Student: The target is precorrin-2 dehydrogenase from Peptostreptococcus, possibly just one domain of it.

Its sequence is: MFFPVMVDLSAMEVLVVGGGRIACRKVKKLLEFGGRVKVIAPEFCKELYSLAQSMDEGKSLTMISRAFEVTDLEGQDLVYLATDDKDLNGRIGDLCRSKRILVNRLDDHRASSFINMATTNKEYRDQEVLLAVSCFGENPSLTKDLCKKLDEEFLEDE

The starting minibinder is: GKYEKRAENAVDNLFEIYAGNSTLEELLQLLADVIELMQDEIELMFKLFEKKYGGNASEEDIKQLMKDLEEVIAVFMDAIEEVLELIAKQ

This is the structural model for those sequences.
């Protein structure tokens, strides 16, 4: 059963396995939240190279052009699996679970030990506020509708 | 701009919601939802523009709206292209 938490990425090492556009989207989000991100894949899409070239000062992205190796898990706090190969994602996911490493399979929420929620950041009365919604990995249509309602609730500028 | 950032977050949320989207049916639903979200966001931008200016918008206010729209549309078109690539791999 998924338990909602806030994770401070600023002191964490995050591994992303995969070099495609799905991986790129996750890497970009992790960097926005202050994660130190290592990406491992035999090849990387152009969007990942563009992201690396446009990095803001103080953000950390390491790209390693090769296949995943078991020792890559050493020192990693969170692992995201974003390859096109479901069997590979499954094998690495099982390995992560056997080592008690938190793993998110982007191709299978139910095989993940953690998932991200849909979120919206707002500034309200000079306070940064995070609103989040989840149907615990179920019912994408309802989750989408609720996320839209949350996103609209604090739109007004004054 | 702020509308572009809103659109990026909304798209990111859809990909998060549909994580595990490996079947053709799930990918087609994600595509439909990205398109619907684009339509809703554009409609919202026009509603907010009308609320703010009420028909008294200057030529520069209109130019800024068009620039904001171009940025938002680019975000959604990129997302559509990404989903279409995923579908093509099926």
């Amino acid at each position: 059963m998924f338990f909602p938490v806030m994770v401070d990425l600023s002191a964490m090492e995050v591994l992303v396995v995969g070099g495609g556009r799905i991986a790129c989207r996750k890497v970009k989000k992790l960097l926005e939240f202050g994660g130190r991100v290592k990406v491992i894949a035999p090849e990387f899409c152009k969007e990942l190279y563009s992201l690396a070239q446009s990095m803001d000062e103080g953000k950390s992205l390491t790209m390693i052009s090769r296949a995943f190796e078991v020792t890559d898990l050493e020192g990693q706090d969170l692992v995201y699996l974003a390859t096109d190969d479901k069997d590979l994602n499954g094998r690495i996911g099982d390995l992560c679970r056997s080592k008690r490493i938190l793993v998110n399979r982007l191709d299978d929420h139910r095989a993940s030990s953690f998932i991200n929620m849909a979120t919206t950041n707002k500034e309200y009365r000079d306070q940064e506020v995070l609103l989040a919604v989840s149907c615990f990995g179920e019912n994408p249509s309802l989750t989408k509708d609720l996320c839209k309602k949350l996103d609209e609730e604090f739109l007004e500028d004054e | 701009g702020k509308y572009e950032k809103r659109a990026e977050n909304a798209v990111d949320n859809l990909f998060e919601i549909y994580a595990g989207n490996s079947t053709l049916e799930e990918l087609l639903q994600l595509l439909a939802d990205v398109i619907e979200l684009m339509q809703d966001e554009i409609e919202l931008m026009f509603k907010l523009f009308e609320k703010k200016y009420g028909g008294n918008a200057s030529e520069e206010d209109i130019k800024q709206l068009m620039k904001d729209l171009e940025e938002v549309i680019a975000v959604f078109m990129d997302a559509i292209e990404e989903v279409l690539e995923l579908i093509a791999k099926q």

What is the site like?

Tutor: It is largely helical and rich in positive charge, including target Arg21, Arg25, Lys26, Lys29, Lys144 and Lys148. Acidic residues on the binder's three helices meet these, and its first helix also hydrogen-bonds to the target backbone at Asn116 and Thr119. All structures and binding changes here are computed, not measured in the lab.

Student: How would you categorise the first step, binder asparagine 21 to histidine?

Tutor: As affinity-enhancing, in the prediction. In the loop after the first helix, Asn21 has no lasting target contact. His21 rests against target His109 and Pro140 and hydrogen-bonds to the Gly137 backbone, probably anchoring the loop. This variant becomes the reference, the best design so far, on which further mutations build.

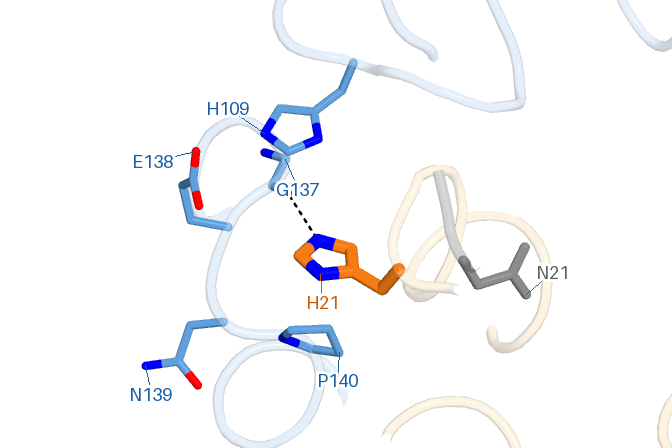
Asparagine 21 to histidine near target His109, Gly137 and Pro140, with the old side chain gray, the new one orange and target residues blue. Throughout, dashed lines are the polar contacts of just the one model drawn; the text follows the consensus of the predictions, so the two can differ.

Student: Does glutamate 16 to aspartate, with isoleucine 17 to glutamine, enhance binding?

Tutor: Yes, it enhances predicted binding, and both mutations join the reference. In the first helix, the shorter Asp16 keeps the salt bridge to target Lys26 but gives up a hydrogen bond to the Asn116 backbone. Binder Gln17 now bonds to that backbone, which isoleucine's side chain cannot do, and still touches target Pro140 and Thr143. This division of labour may help, but neither mutation can be credited alone.

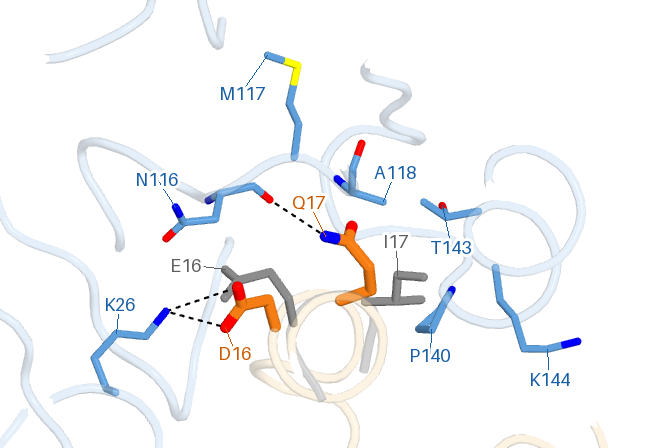
Glutamate 16 to aspartate and isoleucine 17 to glutamine, near target Lys26, Asn116, Pro140 and Thr143.

Student: Would phenylalanine 15 to asparagine, with glutamate 85 to aspartate, strengthen the grip?

Tutor: No, modelled binding stays roughly where it is, so the reference stands. Binder Phe15 lies against target Arg25, and Glu85 in the third helix pairs with target Arg21. Their smaller replacements only graze those partners, suggesting that neither contact is essential.

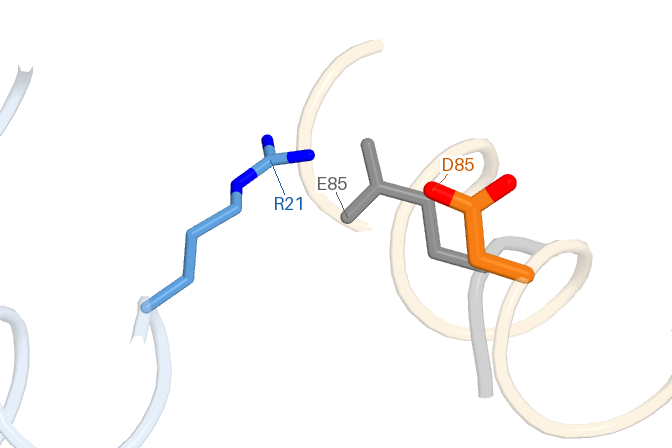
Glutamate 85 to aspartate beside target Arg21.

Student: What is the expected outcome of alanine 79 to glycine?

Tutor: Probably unchanged binding. Either residue in this third-helix position hardly reaches target Arg25, so there seems little contact to lose. The reference keeps alanine.

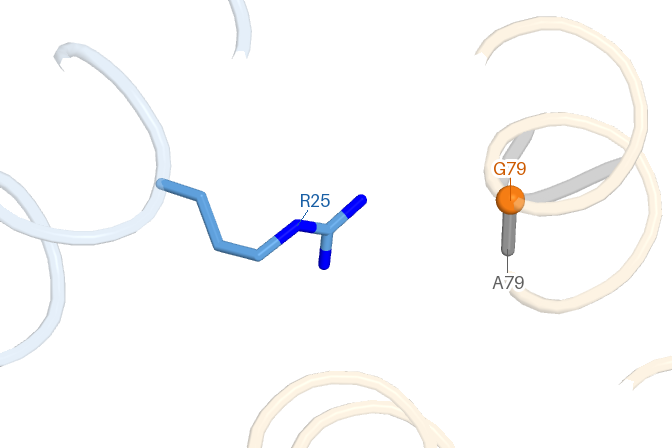
Alanine 79 to glycine near target Arg25.

Student: Is alanine 10 to phenylalanine, with leucine 30 to methionine, worth synthesizing for tighter binding?

Tutor: Likely so: predicted binding improves, and both enter the reference. Binder Ala10 has no steady partner, whereas Phe10 reaches from the first helix to target Asp151. Position 30, in the second helix, makes no consistent target contact before or after. The ring's added packing is a plausible cause, though this step does not isolate it.

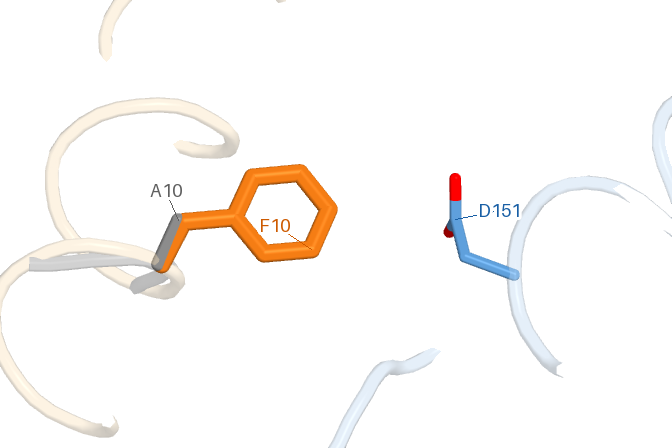
Alanine 10 to phenylalanine beside target Asp151.

Student: In your view, does tyrosine 18 to valine, with glutamate 82 to tyrosine, make the binder stick better?

Tutor: No, it makes computed binding worse. Binder Val18 still touches target Pro140, as Tyr18 does. Binder Tyr82 lies against target Arg21 and Ile22, but lacks glutamate's salt bridge to Arg25. Either the lost charge or the smaller side chain at 18 could be responsible, and neither mutation is kept.

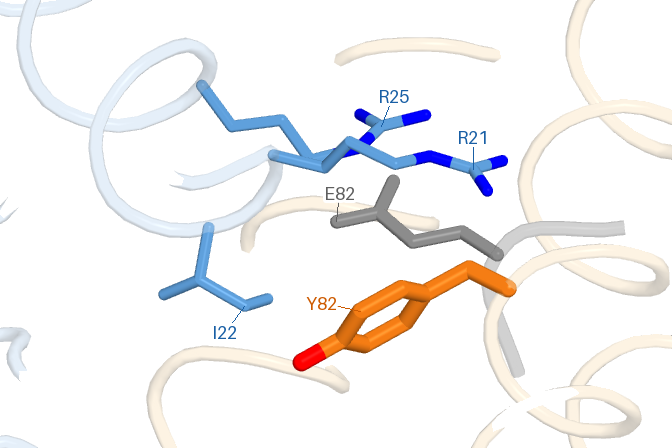
Glutamate 82 to tyrosine among target Arg21, Ile22 and Arg25.

Student: How would you categorise leucine 44 to glutamine with glutamate 85 to glycine?

Tutor: As predicted to be affinity-neutral, leaving the reference alone. In the second helix, Gln44 preserves leucine's contact with target Leu155. Binder Gly85 loses the salt bridge to target Arg21, which again looks dispensable, perhaps because binder Asp78 gains one with target Arg25.

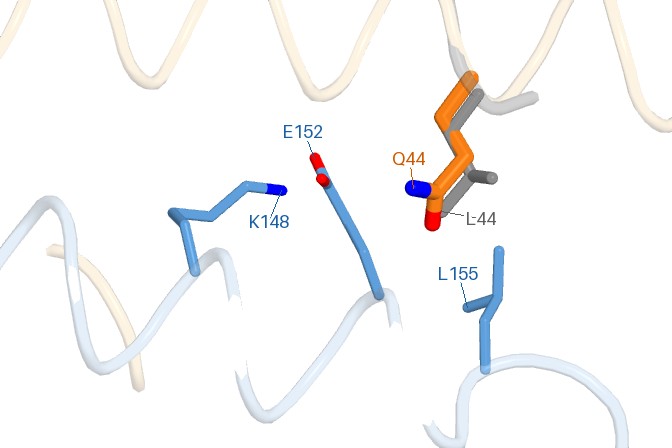
Leucine 44 to glutamine near target Lys148, Glu152 and Leu155.

Student: Does arginine 6 to lysine, with alanine 19 to histidine, enhance binding?

Tutor: No, it reduces predicted binding, and both are dropped. Binder Lys6 retains the first helix's salt bridge to target Asp151. In the loop, His19 still touches target Leu106, but Ala19's backbone hydrogen bond to target His109 disappears. The bulkier residue may shift the loop, although the lysine could also contribute.

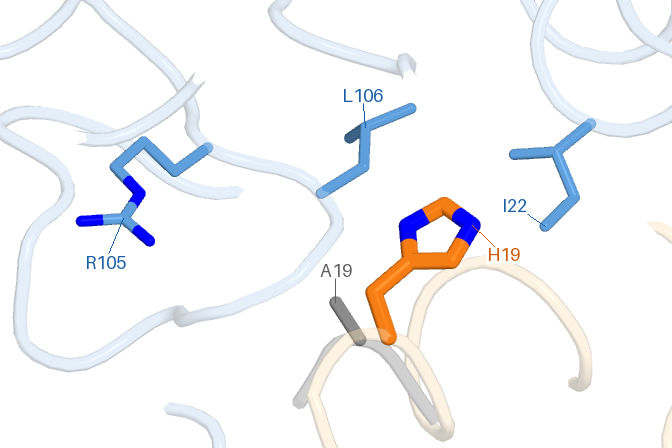
Alanine 19 to histidine near target Ile22, Arg105 and Leu106.

Student: Would glutamine 17 to tyrosine strengthen the grip?

Tutor: No, it weakens the modelled grip, so glutamine stays. Tyr17 keeps the contacts with target Ala118, Pro140 and Thr143 and adds Lys144, but loses the hydrogen bond to the Asn116 backbone. Isoleucine also lacks that bond, which suggests that this position rewards a well-placed polar group over packing alone.

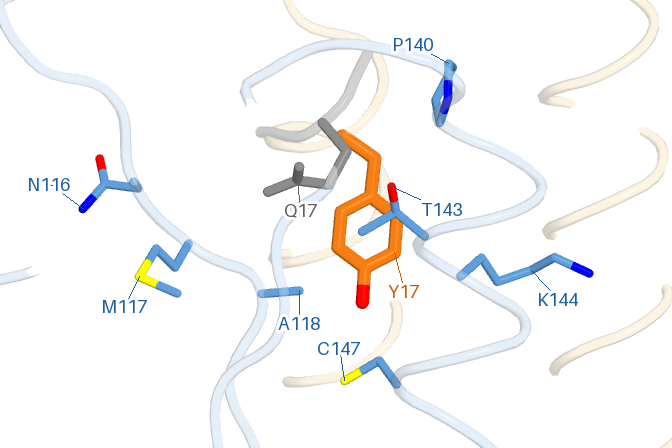
Glutamine 17 to tyrosine among target Asn116, Ala118, Pro140, Thr143 and Lys144.

Student: What should I expect from phenylalanine 15 to glutamine with glycine 20 to aspartate?

Tutor: Diminished binding is expected, so the reference holds. Binder Gln15 still touches target Arg25 and adds a hydrogen bond to the Ile22 backbone. Binder Gly20 only brushes the target loop from Leu106 to His109; Asp20 sits against target Asp107, and binder Ala19 comes away from target Leu106. Since asparagine seems tolerated at 15, I suspect the exchange of a flexible glycine for an acid beside another acid, but the effects are not separated.

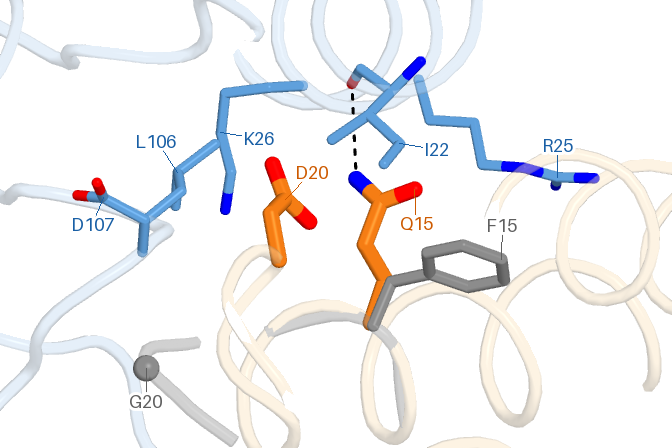
Phenylalanine 15 to glutamine and glycine 20 to aspartate near target Ile22, Arg25 and Asp107, with the old binder laid onto the new pose.

Student: Is histidine 21 to glutamine, with aspartate 33 to asparagine, worth making?

Tutor: No, it is predicted to bind worse and is set aside. His21's contacts with target His109, Gly137, Glu138 and Pro140 vanish, and Gln21 instead meets target Asp84, Lys86 and Asp107. In the second helix, Asn33 keeps the hydrogen bond to target Ser141 but cannot form aspartate's salt bridge with Lys144. Either loss could matter.

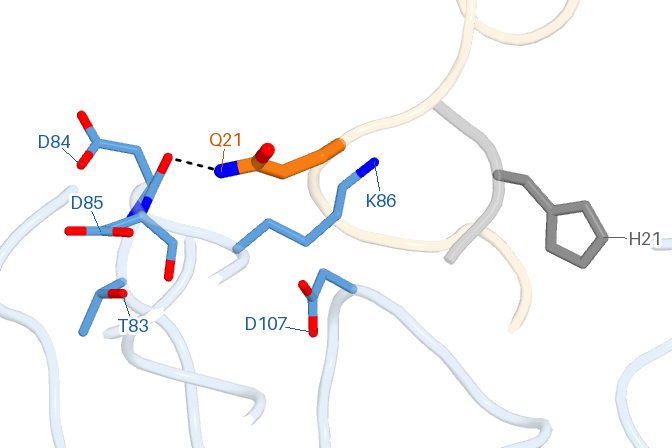
Histidine 21 to glutamine near target Asp84, Lys86 and Asp107, with the old binder laid onto the new pose.

Student: Does glutamate 85 to arginine make the binder stick better?

Tutor: No, computed binding stays about level, and the reference is unchanged. A salt bridge with target Arg21 gives way to two neighbouring positive charges, while binder Asp78 again picks up target Arg25. Even charge reversal appears tolerable here.

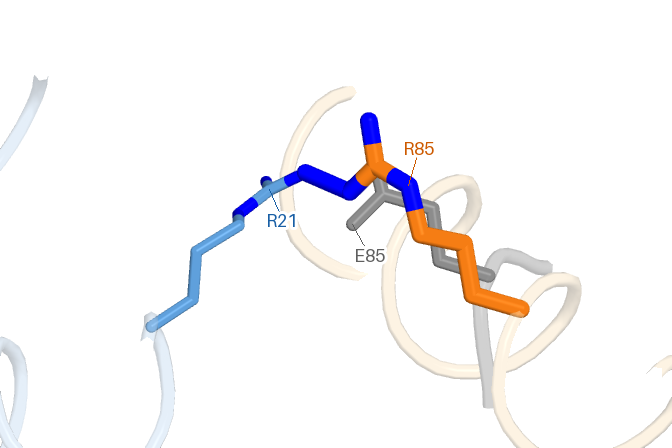
Glutamate 85 to arginine beside target Arg21.

Student: Which category fits lysine 51 to arginine?

Tutor: Affinity-neutral, by prediction, so lysine remains. Arginine packs less against target Asp157 but preserves the salt bridge to it from the second helix, which may be why little changes.

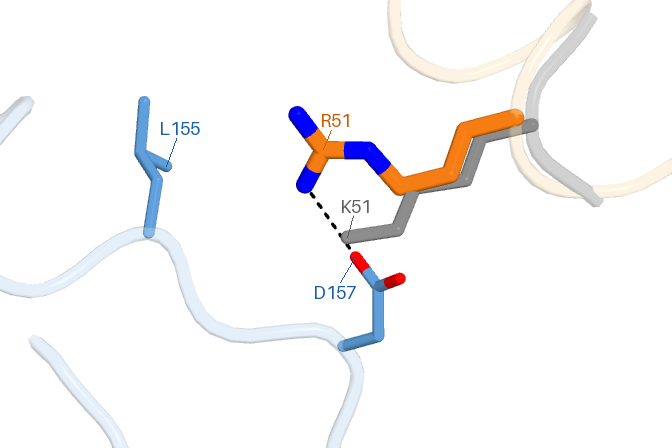
Lysine 51 to arginine near target Leu155 and Asp157.

Student: Does histidine 21 to tyrosine, with glutamate 41 to aspartate, enhance binding?

Tutor: No, modelled binding falls, and neither is carried forward. Tyr21 lies against target Ile22, abandoning histidine's place by target His109 and Pro140 and its bond to the Gly137 backbone. Second-helix position 41 has no steady target contact either way. That points toward the loop mutation without proving it: an aromatic ring alone seems not to replace histidine.

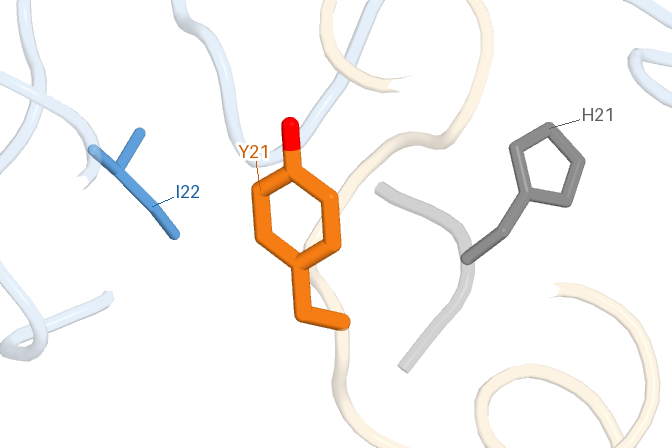
Histidine 21 to tyrosine beside target Ile22, with the old binder laid onto the new pose.

Student: Would aspartate 12 to tyrosine, with leucine 37 to tryptophan, strengthen the grip?

Tutor: No, the predicted grip weakens, and the reference stands. In the first helix, Asp12 forms salt bridges with target Arg25 and Lys29; Tyr12 lies against both and hydrogen-bonds to target Lys26, but carries no charge. In the second helix, Trp37 extends leucine's contact with target Lys144 to Lys148. Extra packing may not repay the lost charge pairing, or the tryptophan may itself fit poorly.

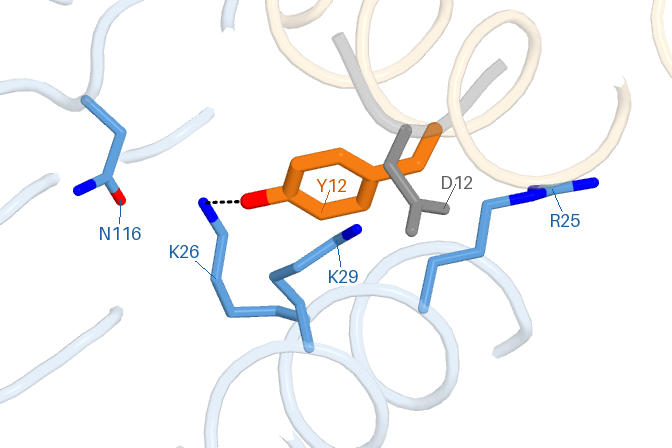
Aspartate 12 to tyrosine among target Arg25, Lys26, Lys29 and Asn116.

Student: What is the expected outcome of aspartate 33 to lysine?

Tutor: Probably diminished binding, so aspartate stays. Binder Asp33 hydrogen-bonds to target Ser141 and pairs with Lys144. Binder Lys33 loses both bonds and puts a positive charge beside target Lys144. A new salt bridge to target Asp145 apparently does not compensate.

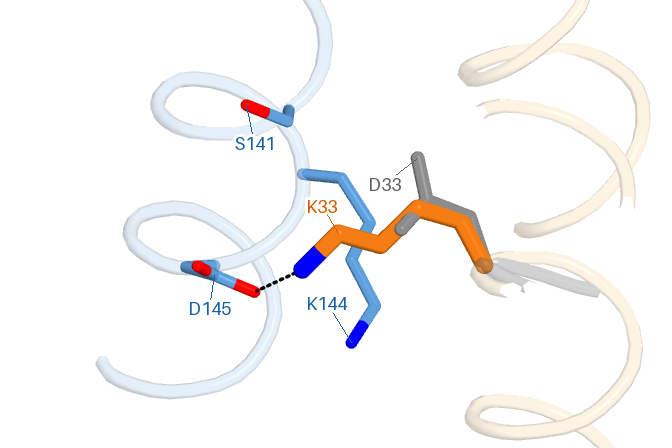
Aspartate 33 to lysine near target Ser141, Lys144 and Asp145.

Student: Which design ranks best overall?

Tutor: The reference carrying Phe10, Asp16, Gln17, His21 and Met30. It ranks far above the start, and its interface is predicted with confidence.

Its sequence is: GKYEKRAENFVDNLFDQYAGHSTLEELLQMLADVIELMQDEIELMFKLFEKKYGGNASEEDIKQLMKDLEEVIAVFMDAIEEVLELIAKQ

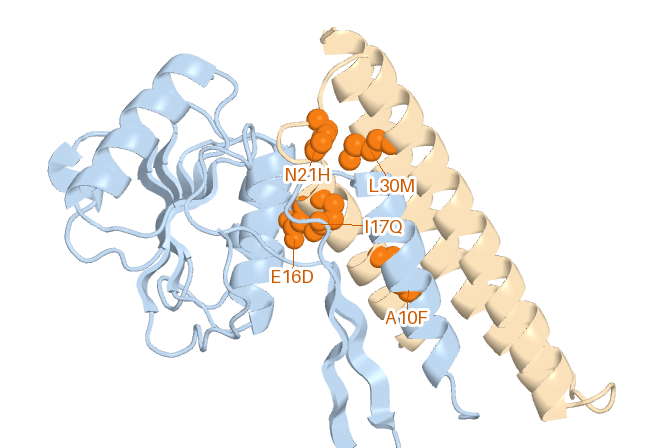
The whole final complex, with the target pale blue, the binder pale orange and side chains that differ from the start as orange spheres.

Student: So what does this target want from a binder?

Tutor: The predictions favor acids facing its positive charges: binder Asp33 at target Lys144 most clearly, and probably binder Asp12, Asp16 and Glu82 around target Arg25, Lys26 and Lys29. They also favor side chains that both pack and hydrogen-bond to the target backbone, namely binder Gln17 at target Asn116 and binder His21 at target Gly137. A large ring at binder position 10 and small loop residues at 19 and 20 look useful, though that evidence comes from paired mutations.

Binder positions 44, 51, 79 and especially 85 tolerate the replacements tried, so not every salt bridge seems to carry weight. The predictions argue against lysine at 33 and tyrosine at 17 and, less directly, against replacing His21, crowding the loop, or trading the acids at 12 and 82 for aromatic bulk.